# Designing a nanobody against AlpA

A tryptophan, flanked by charged helix residues and a neighbouring loop, marks the binding site on the target, the phage transcriptional regulator AlpA from Pseudomonadota. All structures and outcomes here come from computation, not experiment.

Target sequence: MRRTIRRHQLREMVPLADTTIYDMEQRGEFPQRFYLTSRCVVWDLSEVEAWLEERRRASRAKAVKRAPIPDVQLRKTRPIKHPARA

Starting nanobody: QVQLVETGGGLVQPGGSLRLSCTASGFTFHVYGMNWVRQAPGKGLEWLSRISGFKDITKYADSVKGRFTISRDNAKNTLYLQMNSLQPDDTAVYFCARDGSPDSSGNMDDFSWGQGTQVTVSS

Numbering is sequential along each chain, without an antibody scheme, and the tryptophan is target W51. CDR1, CDR2 and CDR3 are the binder's recognition loops. Each variant is made from the running best and compared with it.

## D103E+G106R

Problem: In CDR3, binder D103 lies against target R55 and forms a salt bridge with it, while binder G106 has no stable contact. Does D103E+G106R sacrifice binding strength?

Solution: No, predicted strength improves, and this becomes the running best. The binder shifts, and E103 keeps the bridge despite nearing the like-charged target E29. Binder R106 finds no steady partner. These contacts do not explain the gain, and neither change can be credited alone.

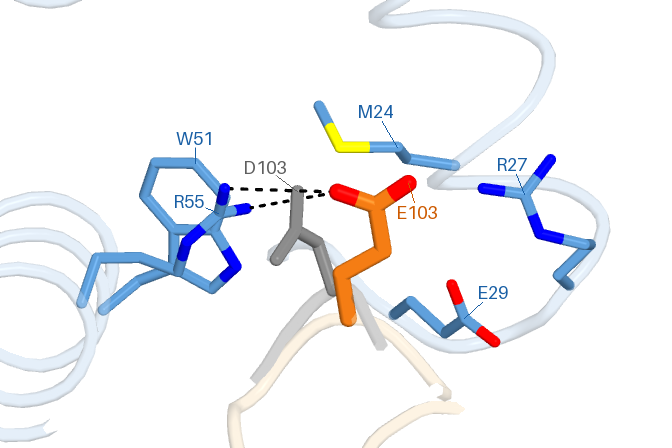
D103E near target E29, W51 and R55, with the old side chain gray, the new one orange and target residues blue. In every panel, a dashed line is a polar contact in that particular model; the text follows the consensus of the predictions, so the two can differ.

## P102W

Problem: Binder P102, in CDR3, rests on target E54 and R55. Is P102W affinity-enhancing, affinity-reducing or affinity-neutral?

Solution: Affinity-reducing in the model. The tryptophan meets target A58, S59 and K62 instead. As the binder moves, target R55 gains a backbone hydrogen bond with binder S101 but loses its bridge to E103. The bulky ring probably displaces the loop.

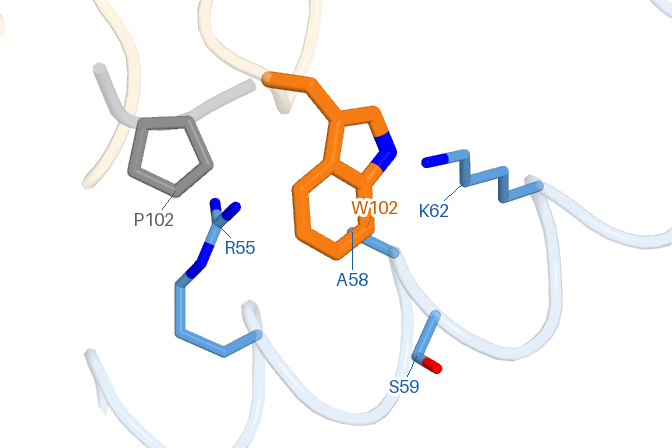
P102W with target R55, A58, S59 and K62.

## V31A

Problem: In CDR1, binder V31 nestles against target A50, W51 and E54. Does V31A leave binding better or worse than the running best?

Solution: Far worse, by prediction, with no reliable binding pose. Alanine lacks valine's branching methyl groups, which probably provide essential hydrophobic packing against this helix.

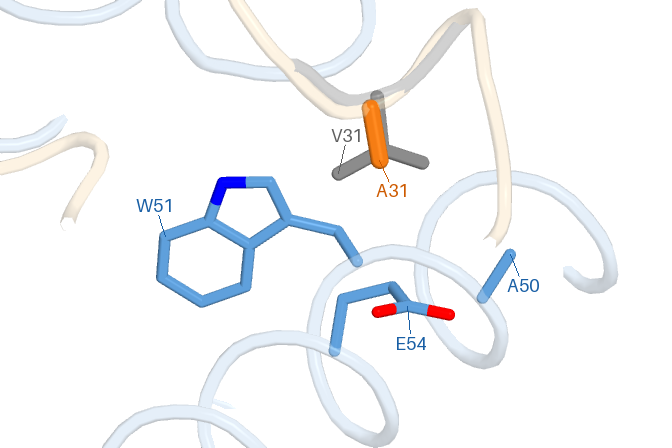
V31A overlaid on the earlier pose, with target A50, W51 and E54.

## F54Y

Problem: Binder F54, in CDR2, covers target G28, E29, F30, P31 and W51, and shares a main-chain hydrogen bond with G28. Does F54Y sacrifice binding strength?

Solution: No, predicted strength is preserved, though the change is not kept. Tyrosine retains those contacts and adds target Q32. In the shifted pose, binder K55 meets target G28 and binder F95 meets target V72, while binder V31 leaves target A50. The shared aromatic ring seems to do the work.

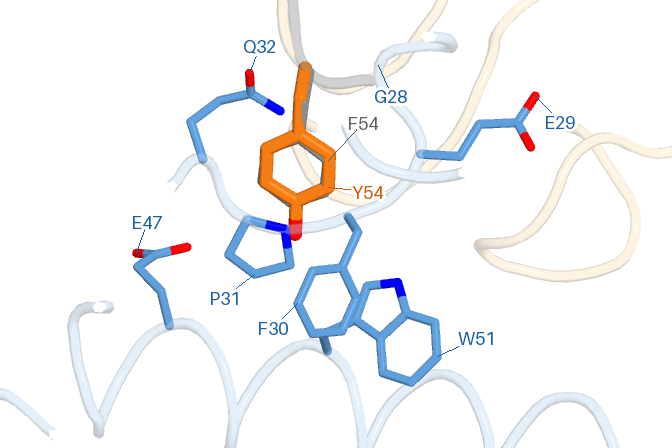
F54Y beside target G28 through Q32 and W51.

## R50Y

Problem: Binder R50, in CDR2, forms a salt bridge with target E29. Categorise R50Y: affinity-enhancing, affinity-reducing or affinity-neutral.

Solution: Strongly affinity-reducing, as computed, and no dependable pose emerges. Neutral tyrosine cannot replace the charge pair, which likely anchors the binder to the target loop.

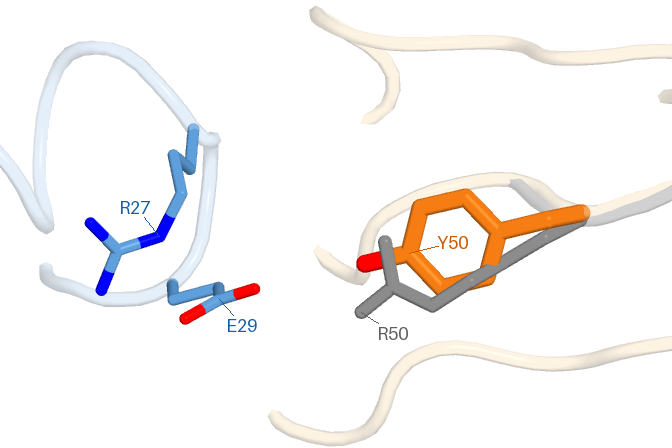
R50Y overlaid on the earlier pose, with target R27 and E29.

## H30Y

Problem: Binder H30, in CDR1, hydrogen-bonds to target E47. Tell me whether H30Y leaves binding better or worse.

Solution: Better in the prediction, so H30Y joins the running best. Tyrosine lies against E47 without the hydrogen bond, and a shift brings binder F95 onto target P70. A broad ring against the glutamate may be worth more than the lost bond.

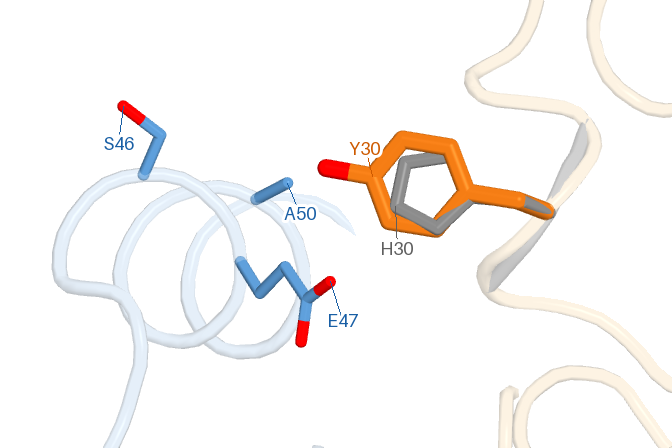
H30Y with target S46, E47 and A50.

## S52A

Problem: Binder S52, in CDR2, sits against target G28. Does S52A sacrifice binding strength?

Solution: No, modelled strength improves, and S52A is carried forward. Alanine keeps the contact, while the pose adjusts and binder F95 leaves target P70. A small nonpolar group may suit this close approach because it has no hydroxyl to strip of water.

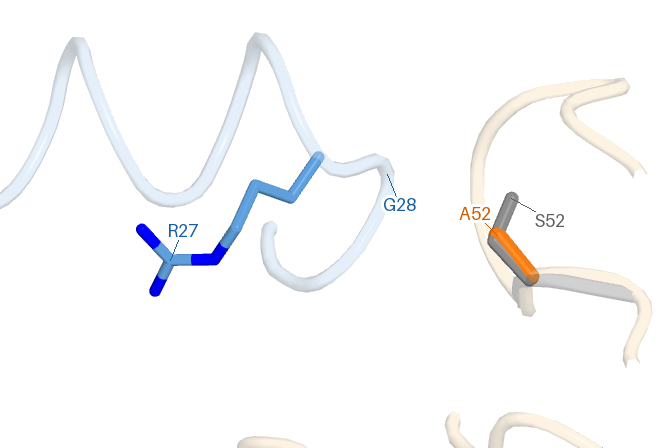
S52A with target R27 and G28.

## G26L+K55I

Problem: Binder G26 in CDR1 grazes target R57, and binder K55 in CDR2 leans on target Q32. Is G26L+K55I affinity-enhancing, affinity-reducing or affinity-neutral?

Solution: Sharply affinity-reducing in the model, leaving the pose uncertain. Losing glycine could strain CDR1, or branched isoleucine could fit poorly beside polar Q32. The two effects cannot be separated.

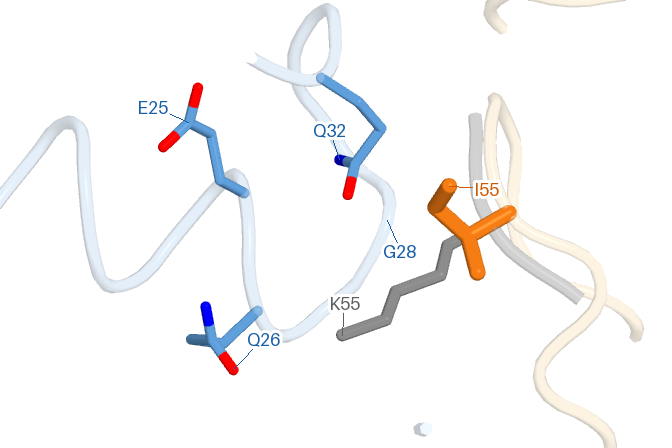
K55I overlaid on the earlier pose, with target Q26, G28 and Q32.

## G100L

Problem: Binder G100, in CDR3, only brushes target A58. Does G100L leave binding better or worse?

Solution: Neither; predicted binding looks about equal, and glycine stays. Leucine reaches target K62, but contact with a flexible lysine probably adds little.

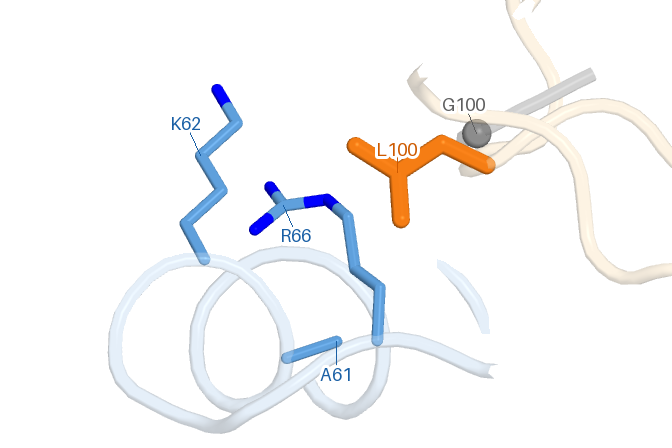
G100L with target A61, K62 and R66.

## A52E

Problem: Binder A52 contacts target G28 from CDR2. Does A52E sacrifice binding strength?

Solution: Yes, predicted strength falls steeply, and the binder has no convincing placement. Glutamate is probably too large for a spot that accepts serine and favors alanine, and target E29 may repel it.

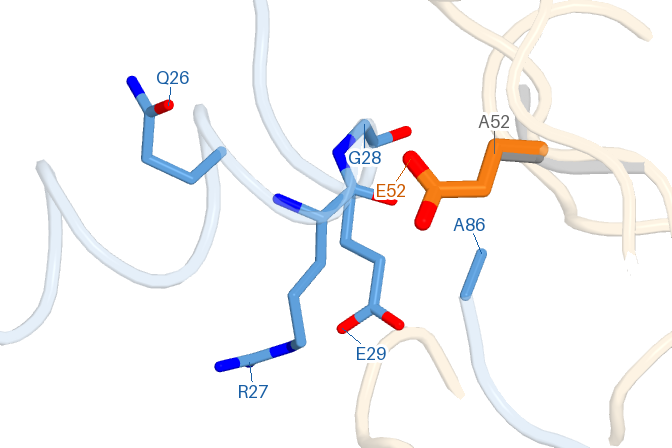
A52E overlaid on the earlier pose, with target R27, G28 and E29.

## Y32F

Problem: Binder Y32, in CDR1, rests against target E54 and hydrogen-bonds to it. Categorise Y32F: affinity-enhancing, affinity-reducing or affinity-neutral.

Solution: Affinity-neutral, as computed, so tyrosine stays. Phenylalanine keeps the packing without the bond, suggesting that the hydroxyl is dispensable.

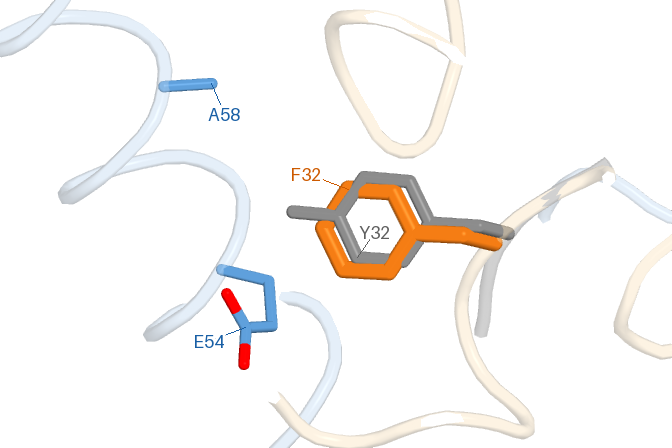
Y32F with target E54 and A58.

## Y32R

Problem: Binder Y32 meets target E54 through both packing and a hydrogen bond. Tell me whether Y32R leaves binding better or worse.

Solution: Far worse in the model, although arginine lies against E54 and forms a salt bridge. The pose moves, binder Y30 loses target E47, and binder D99 approaches the like-charged target E29. A charge pair apparently cannot replace the ring's fit.

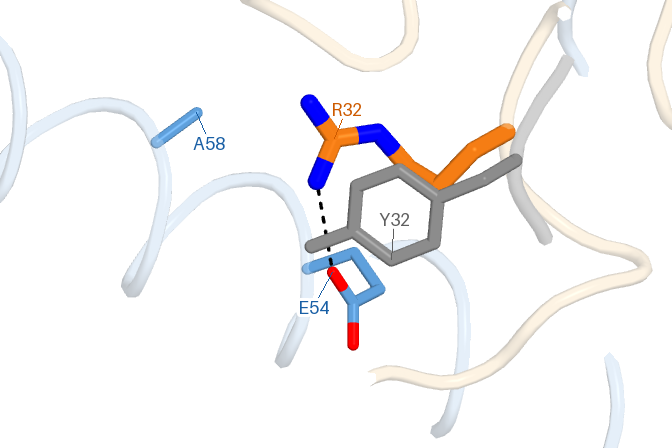
Y32R with target E54 and A58.

## K55R

Problem: Binder K55 touches target Q32 from CDR2. Does K55R sacrifice binding strength?

Solution: No, expected strength is preserved, and lysine stays. Arginine contacts target Q26, G28 and Q32 and hydrogen-bonds to Q26, while a shift pairs binder D109 with target R78. The cost of ordering and dehydrating these polar groups may cancel their benefit.

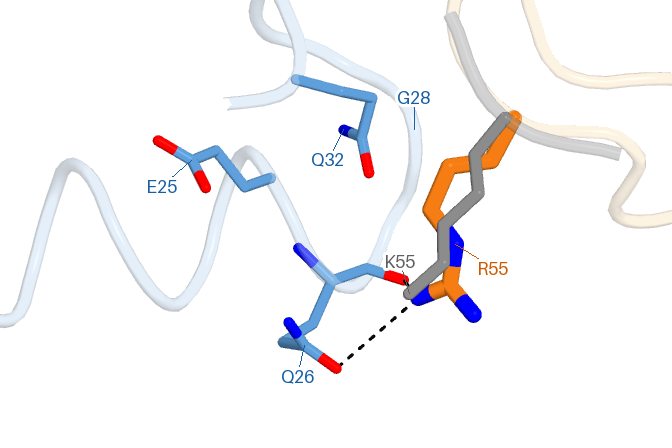
K55R with target Q26, G28 and Q32.

## P102L

Problem: Binder P102 sits on target E54 and R55. Is P102L affinity-enhancing, affinity-reducing or affinity-neutral?

Solution: Affinity-reducing, by prediction. Leucine only skims R55, and the shifted binder loses the contact between its Y30 and target E47. As with tryptophan, the loss suggests that compact, rigid proline holds CDR3 against the helix.

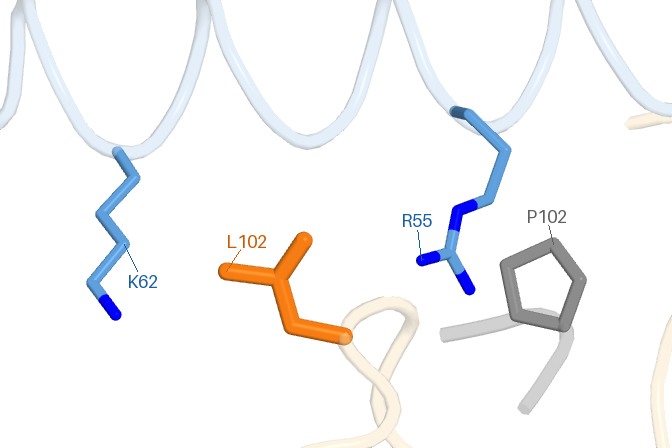
P102L with target R55 and K62.

## Y32K+S104Q

Problem: Binder Y32 packs against and hydrogen-bonds to target E54, while binder S104 in CDR3 bonds to target E29 through backbone and side chain. Does Y32K+S104Q leave binding better or worse?

Solution: Far worse, as modelled. Lysine still touches E54, but glutamine has no steady partner. The pose shifts, parting binder Y30, V31 and P102 from target E47, W51 and E54 respectively. Losing the ring probably hurts, as in Y32R, but S104Q may contribute.

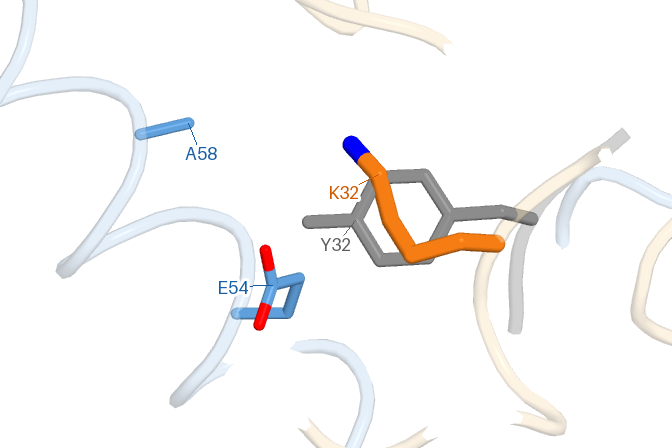
Y32K with target E54 and A58.

## Y30T

Problem: Binder Y30 lies against target E47. Does Y30T sacrifice binding strength?

Solution: Yes, predicted strength drops. The binder moves, and threonine makes no lasting contact, probably because it is too short to reach E47.

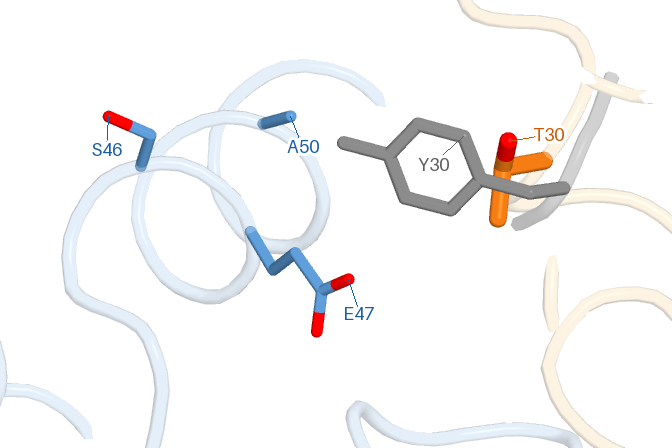
Y30T with target S46, E47 and A50.

## Y30R+D110I

Problem: Binder Y30 rests on target E47, while binder D110 in CDR3 grazes target K65 and R66. Categorise Y30R+D110I: affinity-enhancing, affinity-reducing or affinity-neutral.

Solution: Strongly affinity-reducing in the prediction. In an altered pose, arginine touches E47 without a salt bridge, and isoleucine has no stable contact. The cause could be the missing ring, the loss of an acid near basic target residues, or both.

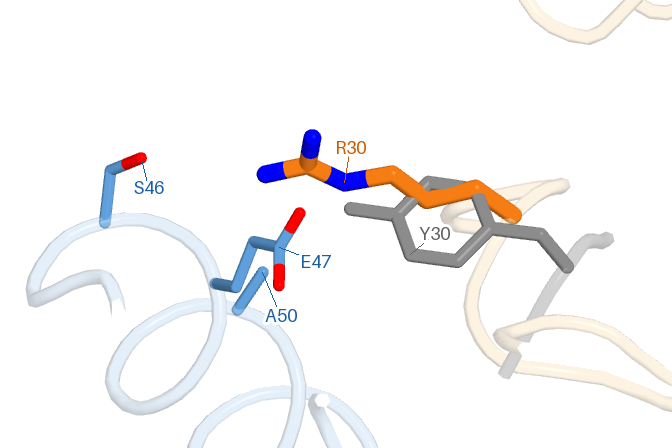
Y30R with target S46, E47 and A50.

## N35Y+F111R

Problem: Binder N35 in CDR1 has no steady target contact, and binder F111 in CDR3 brushes target K65. Tell me whether N35Y+F111R leaves binding better or worse.

Solution: Worse, as computed. Tyrosine finds no partner, and arginine lands near the positive target R66. The pose shifts: binder E103 meets target W51, and binder S105 hydrogen-bonds to target E29 as S104 loses its backbone bond there. Repulsion is a plausible cause, but N35Y could also disturb the binder internally.

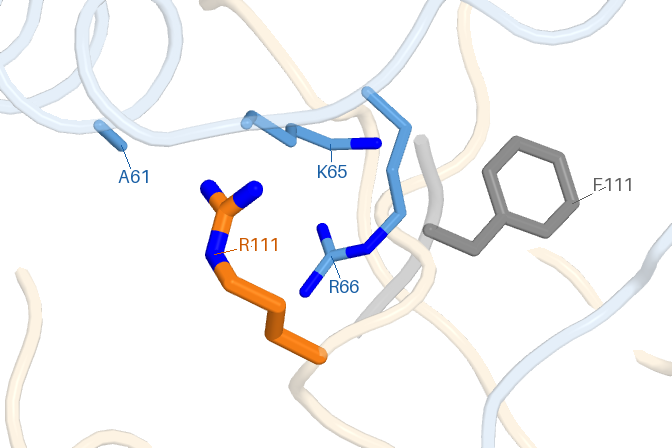
F111R with target A61, K65 and R66.

## The resulting design

The overall best is H30Y+S52A+D103E+G106R. It is predicted to bind far better than the start, with a confidently modelled interface.

Final sequence: QVQLVETGGGLVQPGGSLRLSCTASGFTFYVYGMNWVRQAPGKGLEWLSRIAGFKDITKYADSVKGRFTISRDNAKNTLYLQMNSLQPDDTAVYFCARDGSPESSRNMDDFSWGQGTQVTVSS

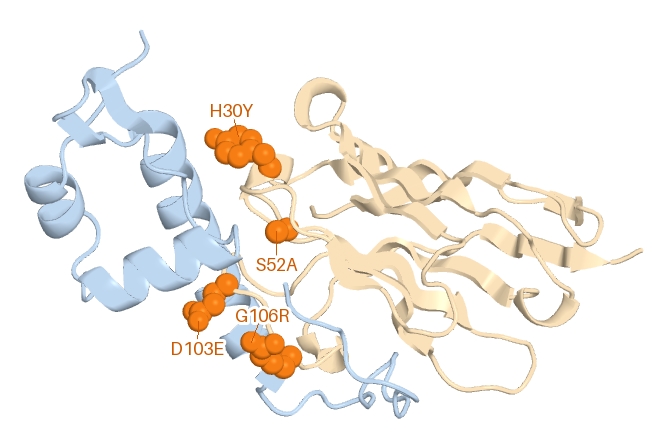
The final complex, with the target pale blue, the binder pale orange and the changed side chains as orange spheres.

## What AlpA wants from a binder

Along the target helix bearing E47, W51 and E54, the predictions favor close packing from CDR1: tyrosine at 30, valine at 31 and an aromatic ring at 32. Binder T28 adds hydrogen bonds to target E54, though its importance is untested.

At the target loop around G28, they favor a CDR2 with arginine at 50 to pair with target E29, a small alanine at 52, an aromatic ring at 54 reaching target W51, and lysine or arginine at 55. In CDR3, the favored design has proline at 102, an acid at 103 facing target R55, and S104 bonding to target E29.

The predictions argue against trimming binder position 30 or 31, replacing the charge at 50 with tyrosine, putting a long acid at 52, swapping the ring at 32 for a basic side chain, or enlarging 102. Extra contacts at the rim bring little predicted benefit, so preserving the central fit comes first.